# A minibinder against a DUF4406 domain-containing protein

The binder covers a largely helical surface of a DUF4406 domain-containing protein, where nonpolar side chains lie among charged and polar ones, with loops contributing the rest. Every structure and binding effect described here is calculated, and none has been measured.

Target sequence: MATVKHNCTYVSGPMSGLEDFNHPAFNAKAAELRAAGEEVINPAEFDAEIGPDQSWDTYLRRDLILLAQHCNKIVLLPGWQSSIGARLELHVAEQLGMTVVYPTGETVHHRPAGAVKLAQHREVFA

Starting binder, 90 residues: DWIDEIFEQFPDEEYFLGAFIIIVIIIQATEDKEERKKELKDLMKKMKDRMSKEVKEEILEYLESPQADYLDEEFRKEVKDLIREQIKNQ

Computed backbone of the complex, before any changes:
């Protein structure tokens, strides 16, 4: 079986300030995506594995590293616009050329930011 | 070394800006100030070893743009100054 790099879908959305940290919404989306055959990184599943003394940087580090190591796609939950973490995750996904799926179902395919700038540079000097 | 691991996940030069962005987000969020200084020093060393002048100029352009406004202004300035120093020495 061939090892496929960056083959997972990351679930991103608001947690703080919401009932049960919005975990039911995360878990429902993950179940939906897995039923469709996708490999899913769901940060709500990892929260139970972390001890009670975790700072925000511990969660952020974990989540961004998982996104970077495994994912080629990010799926945004409703309310993502109000979440600092989700907006940072989206920014990273855009810059790394991931596919972004918005709550409406709208899907946007990105190129890595470096590829865009290099193409623009070549066009100017061609 | 987690910084090396991120760069190894994105070996093509066109991804280096994205890899840099992930790393500085994590460094800025690091609460232990001594660890944050160590991480930034390590990032600068990795950039010196891995990146062309052109890539560093691209990263500097990003840091000067509104897309980088999520970074703390003092930290953003520090990173820009360190990158300018590397470019100057090439």
């Amino acid at each position: 079986m061939a090892t496929v790099k960056h083959n997972c879908t990351y679930v991103s959305g608001p947690m703080s300030g919401l009932e049960d940290f919005n975990h039911p919404a995360f878990n429902a989306k993950a179940a939906e995506l897995r039923a469709a055959g996708e490999e899913v990184i769901n940060p709500a599943e990892f929260d139970a594995e972390i001890g009670p003394d975790q700072s925000w940087d511990t969660y952020l580090r974990r989540d961004l590293i998982l996104l970077a190591q495994h994912c080629n796609k990010i799926v945004l939950l409703p309310g993502w616009q109000s979440s600092i973490g989700a907006r940072l995750e989206l920014h990273v996904a855009e810059q790394l050329g991931m596919t972004v799926v918005y709550p409406t179902g709208e899907t946007v395919h990105h190129r890595p930011a470096g590829a865009v700038k290099l193409a623009q540079h070549r066009e100017v000097f061609a | 070394d987690w910084i090396d691991e991120i760069f190894e996940q994105f070996p093509d030069e066109e991804y280096f800006l994205g890899a840099f962005i992930i790393i500085v987000i994590i460094i800025q969020a690091t609460e232990d100030k001594e660890e944050r200084k160590k991480e930034l020093k390590d990032l600068m060393k990795k950039m010196k070893d891995r990146m062309s002048k052109e890539v560093k100029e691209e990263i500097l352009e990003y840091l000067e743009s509104p897309q980088a406004d999520y970074l703390d202004e003092e930290f953003r300035k520090e990173v820009k100054d360190l990158i300018r120093e590397q470019i100057k020495n090439q």

Each candidate mutates the parent sequence, meaning the best binder so far, and is compared with it.

## 1. Ile25 to Ala

The predicted effect of Ile25 to Ala is negative. From the binder's second helix, isoleucine rests against target Leu60, Leu64 and Leu88. With alanine, no reliable complex emerges, probably because a methyl group cannot cover this greasy patch.

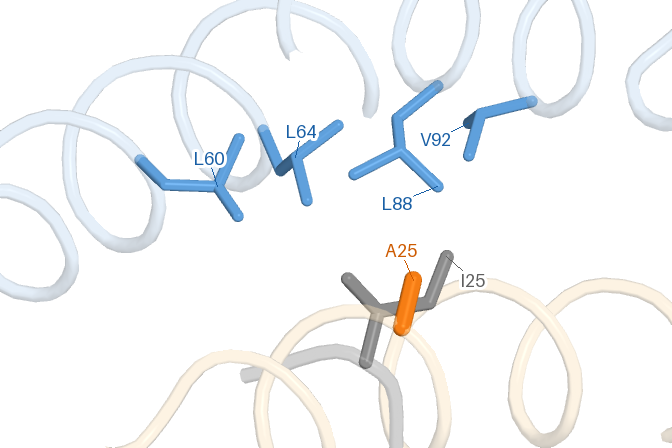
Ile25 to Ala beside target Leu60, Leu64, Leu88 and Val92, with the old side chain gray, the new one orange and target residues blue. In every panel, a dashed line is a polar contact in that particular model; a bond that most other predictions lack is treated as absent in the text.

## 2. Ile26 to Val

Ile26 to Val gives a poorer predicted binder. This second-helix isoleucine lies against target Arg61 and Leu64. Valine keeps the branching but is one carbon shorter, and the binder's placement becomes uncertain, suggesting that the fit needs isoleucine's full shape.

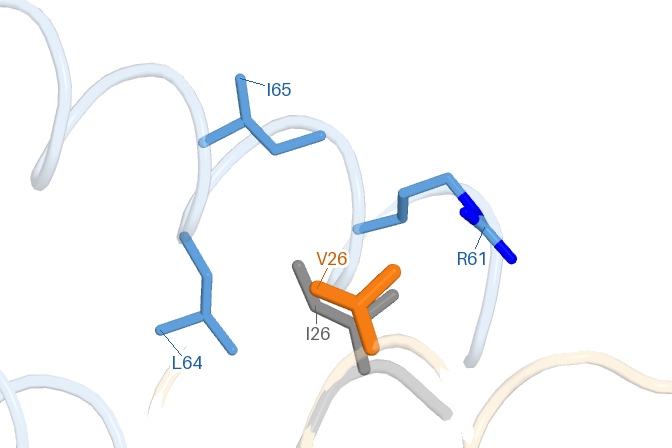
Ile26 to Val with target Arg61, Leu64 and Ile65.

## 3. Glu14 to Leu and Ile21 to Gln

Together, Glu14 to Leu and Ile21 to Gln are predicted to be damaging. In the second helix, Glu14 makes a main-chain hydrogen bond with target Gly114 and touches Ala115, while Ile21 meets target Gln95. The candidate has no dependable pose, and either mutation could be responsible.

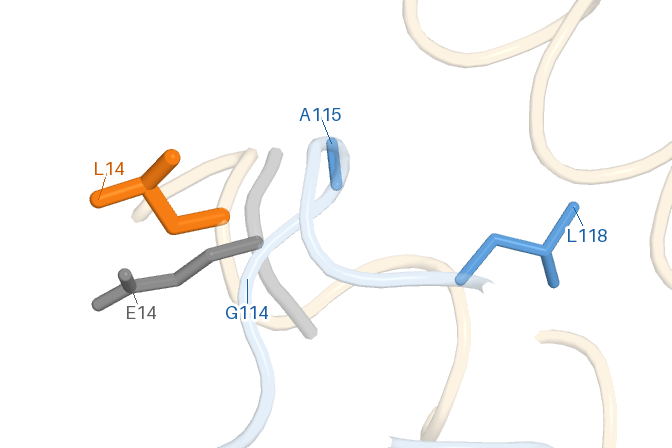
Glu14 to Leu with target Gly114, Ala115 and Leu118.

## 4. Phe10 to Met and Tyr15 to Ile

With Phe10 to Met and Tyr15 to Ile, the model makes binding less likely. The loop residue Phe10 contacts target His6, Ala68 and Leu96, and Tyr15, in the second helix, contacts target Leu96 and Pro112. No convincing pose remains. Both replacements are nonpolar, so ring shape may matter at one position or both.

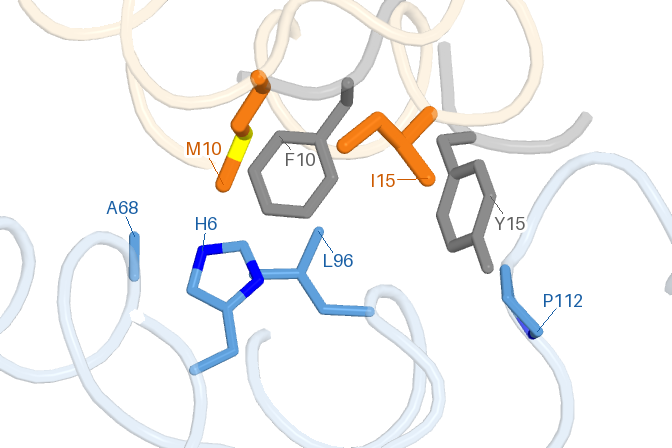
Phe10 to Met and Tyr15 to Ile with target His6, Ala68, Leu96 and Pro112.

## 5. Glu54 to Gln

Glu54 to Gln is predicted to be advantageous. The glutamate, in the fourth helix, only grazes target Leu118 and His121, whereas glutamine settles against His121. A neutral amide of similar size is presumably easier to shield from water. This candidate becomes the parent sequence.

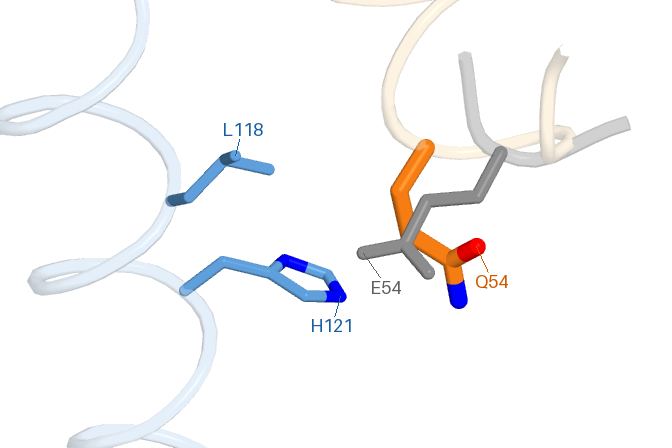
Glu54 to Gln with target Leu118 and His121.

## 6. Glu13 to Leu and Glu31 to Lys

The combination of Glu13 to Leu and Glu31 to Lys has a strongly negative predicted effect. Glu13, in the second helix, brushes target Leu118. The loop residue Glu31 lies against target Asp57 and forms a backbone hydrogen bond with it, despite their like charges. Lysine might seem a natural partner for aspartate, yet neither new residue keeps a stable contact, and binder Ile26 loses target Ile65. The mutations' separate effects are unknown.

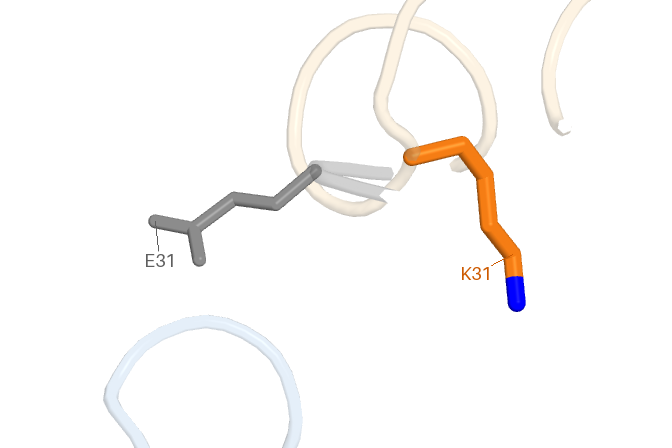
Glu31 to Lys, with the old binder overlaid on the new pose and no target residue near enough to draw.

## 7. Phe10 to Asn

Phe10 to Asn makes the binder less likely to bind, by the model. Asparagine hardly reaches target His6, Ala68 and Leu96, all of which the ring contacts. A short polar group appears to be a poor substitute for a broad aromatic face.

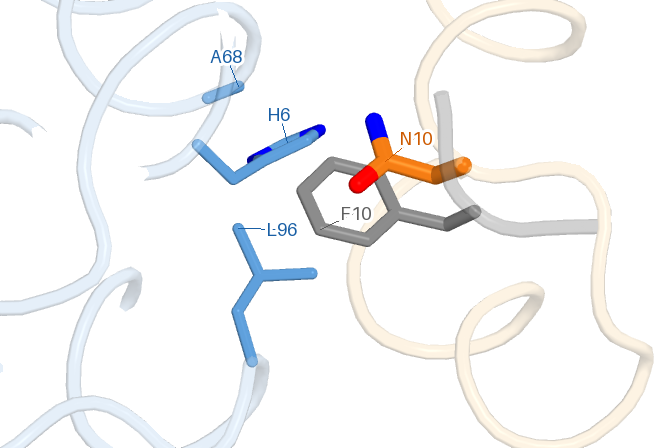
Phe10 to Asn with target His6, Ala68 and Leu96.

## 8. Tyr62 to Phe

Tyr62 to Phe is predicted to be severely damaging. This fourth-helix tyrosine both leans on target His91 and hydrogen-bonds to it. Phenylalanine lacks only the hydroxyl, yet yields no reliable pose, which suggests that the bond helps locate the binder.

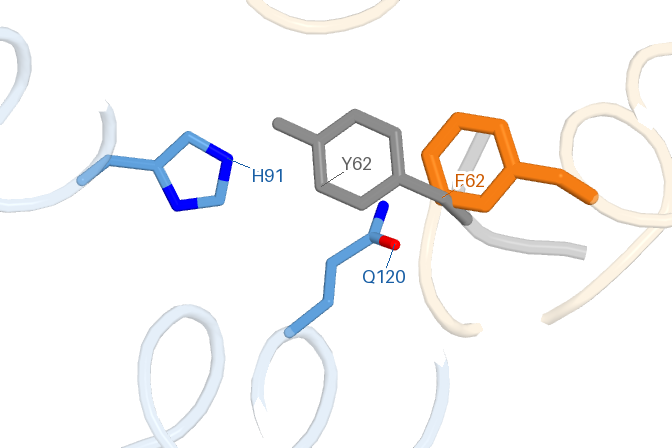
Tyr62 to Phe with target His91 and Gln120.

## 9. Glu31 to Asp and Tyr70 to Trp

Pairing Glu31 to Asp with Tyr70 to Trp produces a much poorer predicted binder. Aspartate shortens the acid that sits beside target Asp57, and tryptophan enlarges the loop ring that rests on target Leu88 and His91. The pose becomes uncertain, and the loss cannot be assigned to either mutation.

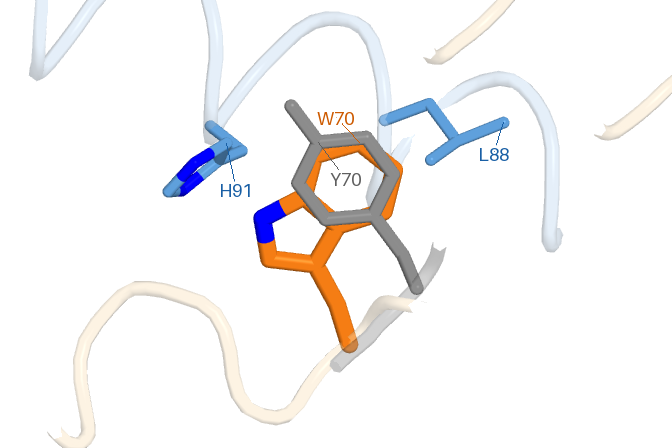
Tyr70 to Trp with target Leu88 and His91.

## 10. Glu58 to Ile

For Glu58 to Ile, the predicted effect is strongly positive. The glutamate, in the fourth helix, contacts only target Lys117, while isoleucine also reaches Leu118 and His121. Binder Gln54 now meets target Leu118 too, and binder Glu14 gains a main-chain hydrogen bond with target Ala115 while leaving Pro112. Despite the lysine's charge, this site seems to reward nonpolar packing. The mutation joins the parent sequence.

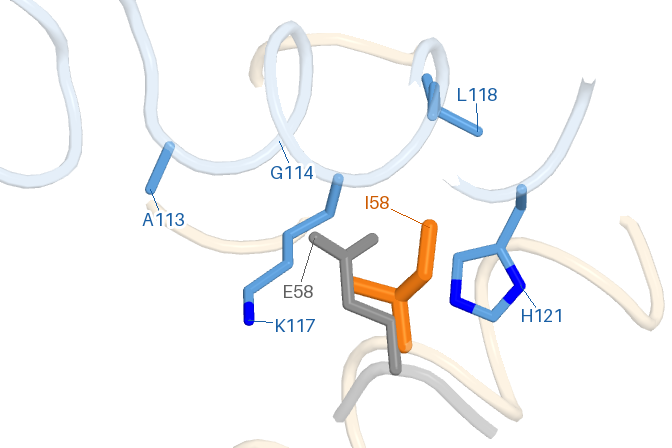
Glu58 to Ile with target Ala113, Gly114, Lys117, Leu118 and His121.

## 11. Gln9 to Val and Ile22 to Ala

Gln9 to Val with Ile22 to Ala gives a better predicted binder. In the first helix, valine keeps glutamine's contact with target Gln69 and adds Val4 and His6. In the second, alanine retains target Val92 but gives up Leu96. Binder Trp2 gains target Ile65 and binder Glu5 hydrogen-bonds to target Gln69, although binder Phe10, Glu31 and Tyr62 lose some packing. Closer seating of the first helix may explain the gain, but neither mutation is tested alone. Both pass into the parent sequence.

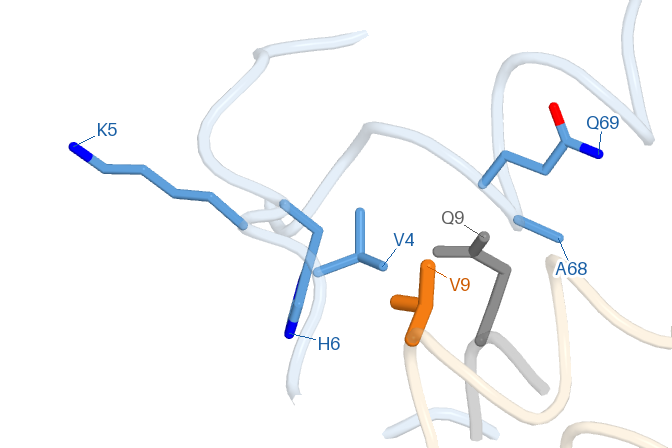
Gln9 to Val with target Val4, Lys5, His6, Ala68 and Gln69.

## 12. Glu8 to Asp

Glu8 to Asp is predicted to be tolerated, with essentially no change. This first-helix glutamate skims target Thr3 and Val4, and aspartate skims only Val4. So peripheral a position probably contributes little either way. The parent sequence keeps glutamate.

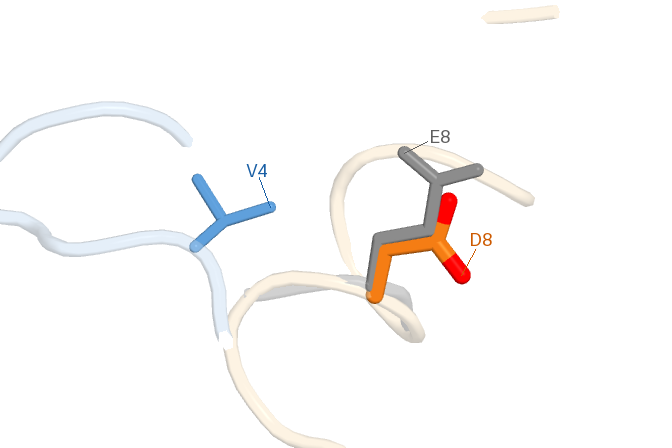
Glu8 to Asp with target Val4.

## 13. Ile26 to Leu

By the model, Ile26 to Leu makes binding far less likely. Leucine touches the same target residues, Arg61, Leu64 and Ile65, so its own contacts do not explain the drop. Elsewhere, binder Glu5, Ile6 and Ala29 lose packing, while binder Phe10 regains target Ala68. Taken with the valine result, this suggests that both length and branching matter here.

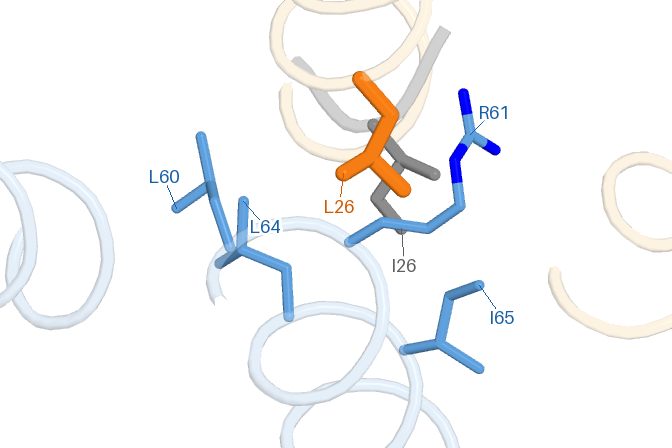
Ile26 to Leu with target Leu60, Arg61, Leu64 and Ile65.

## 14. Thr30 to Ala

The predicted effect of Thr30 to Ala is neutral. This loop threonine hydrogen-bonds to target Arg61, whereas alanine simply rests against it. The backbone of binder Ile26 picks up a hydrogen bond to the arginine, perhaps compensating. The mutation is not carried forward.

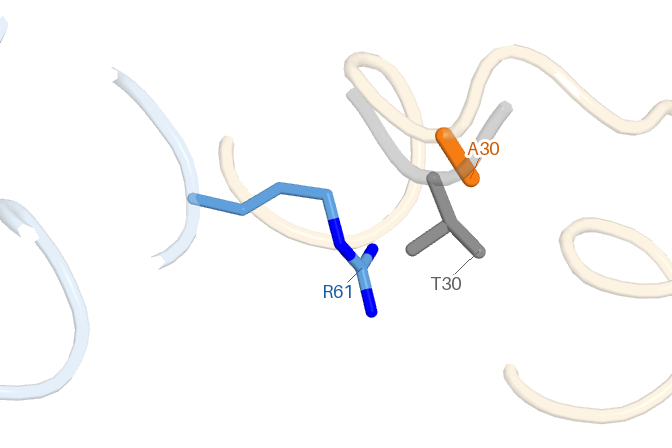
Thr30 to Ala with target Arg61.

## 15. Phe10 to Arg and Thr30 to Ala

Combining Phe10 to Arg with Thr30 to Ala is predicted to be damaging. Arginine abandons the ring's contacts with target His6 and Leu96 and only brushes Pro112, while alanine again rests on target Arg61. Binder Ile25 also loses target Leu64. Since Thr30 to Ala is neutral alone, Arg10 is the likelier cause.

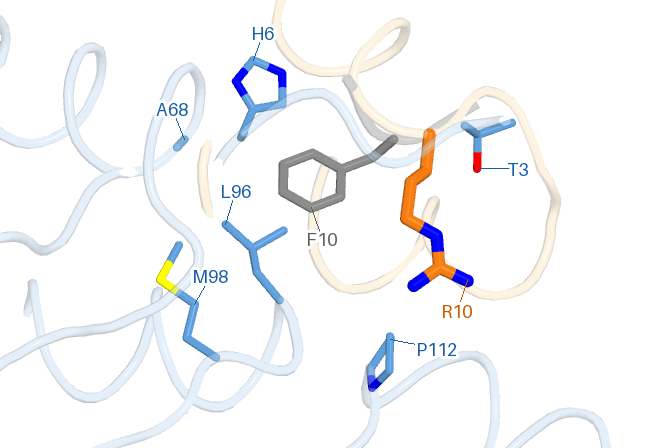
Phe10 to Arg with target Thr3, His6, Ala68, Leu96, Met98 and Pro112.

## 16. Phe10 to Arg

On its own, Phe10 to Arg yields a poorer predicted binder. Arginine again just grazes target Pro112, and binder Ile25 again loses target Leu64. A new salt bridge between binder Glu14 and target Arg122 does not make up the difference. As with asparagine, a polar group seems unable to replace the ring.

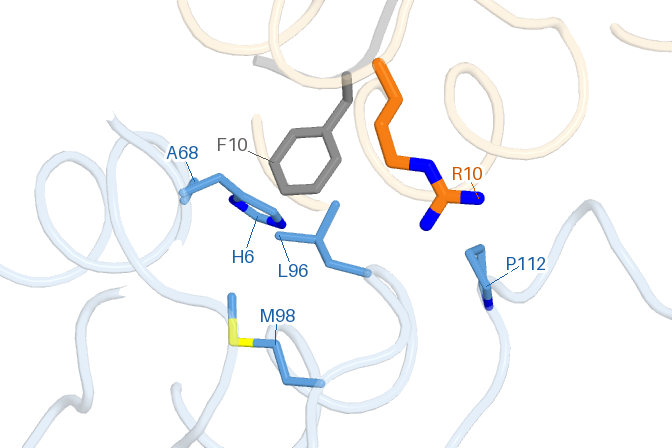
Phe10 to Arg with target His6, Ala68, Leu96, Met98 and Pro112.

## 17. Glu39 to Trp

Glu39 to Trp has a large negative predicted effect. From the third helix, glutamate forms a salt bridge with target Arg61, which tryptophan scarcely touches. Losing that charge pair is the likely cost, though the ring's bulk may add to it.

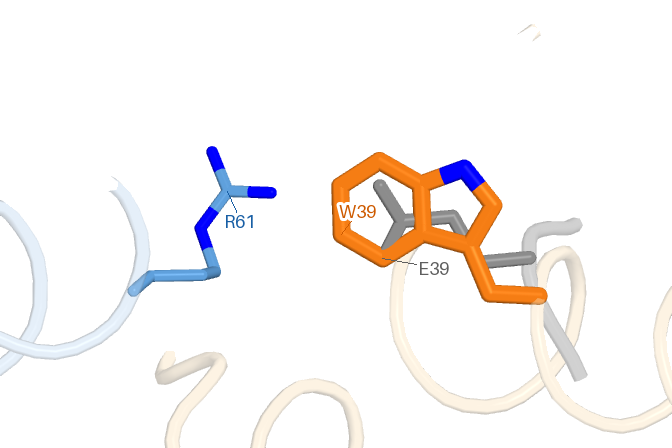
Glu39 to Trp with target Arg61.

## 18. Val9 to Leu

Val9 to Leu is predicted to be highly damaging. Leucine keeps the contacts with target Val4, His6 and Gln69 and even adds a backbone hydrogen bond to His6. However, binder Trp2 leaves target Ile65, and binder Glu5 stops packing against target Gln69. The longer side chain may shift the first helix out of its favored seat.

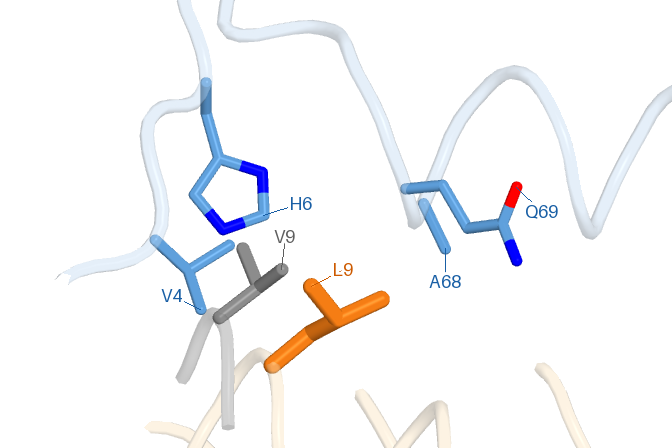
Val9 to Leu with target Val4, His6, Ala68 and Gln69.

## What the predictions favor

The best design is candidate 11, which carries Gln9 to Val, Ile22 to Ala, Glu54 to Gln and Glu58 to Ile. It is a far better predicted binder than the starting sequence, and its interface is modelled with confidence.

Final sequence: DWIDEIFEVFPDEEYFLGAFIAIVIIIQATEDKEERKKELKDLMKKMKDRMSKQVKEIILEYLESPQADYLDEEFRKEVKDLIREQIKNQ

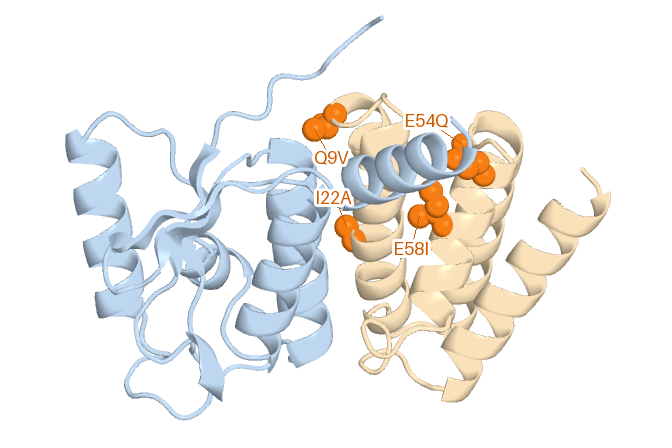
The final complex, with the target pale blue, the binder pale orange and side chains that differ from the start as orange spheres.

The predictions favor closely fitted nonpolar side chains on the binder: Ile25 on target Leu64 and Leu88, Ile26 on target Arg61, Leu64 and Ile65, and Phe10 on target His6 and Leu96. Near target Val4, His6 and Gln69, compact Val9 does well, at least alongside Ala22. Around target Leu118 and His121, Ile58 and neutral Gln54 are preferred to glutamates.

Two polar interactions appear worth preserving: the hydrogen bond from binder Tyr62 to target His91, and the salt bridge from binder Glu39 to target Arg61. Binder positions 8 and 30 accept the smaller residues tried.

The model argues against shrinking Ile25 or Ile26, putting leucine at 9 or 26, placing a polar side chain at 10, or stripping the hydroxyl from Tyr62. On this surface, even a chemically conservative mutation can carry a large predicted cost.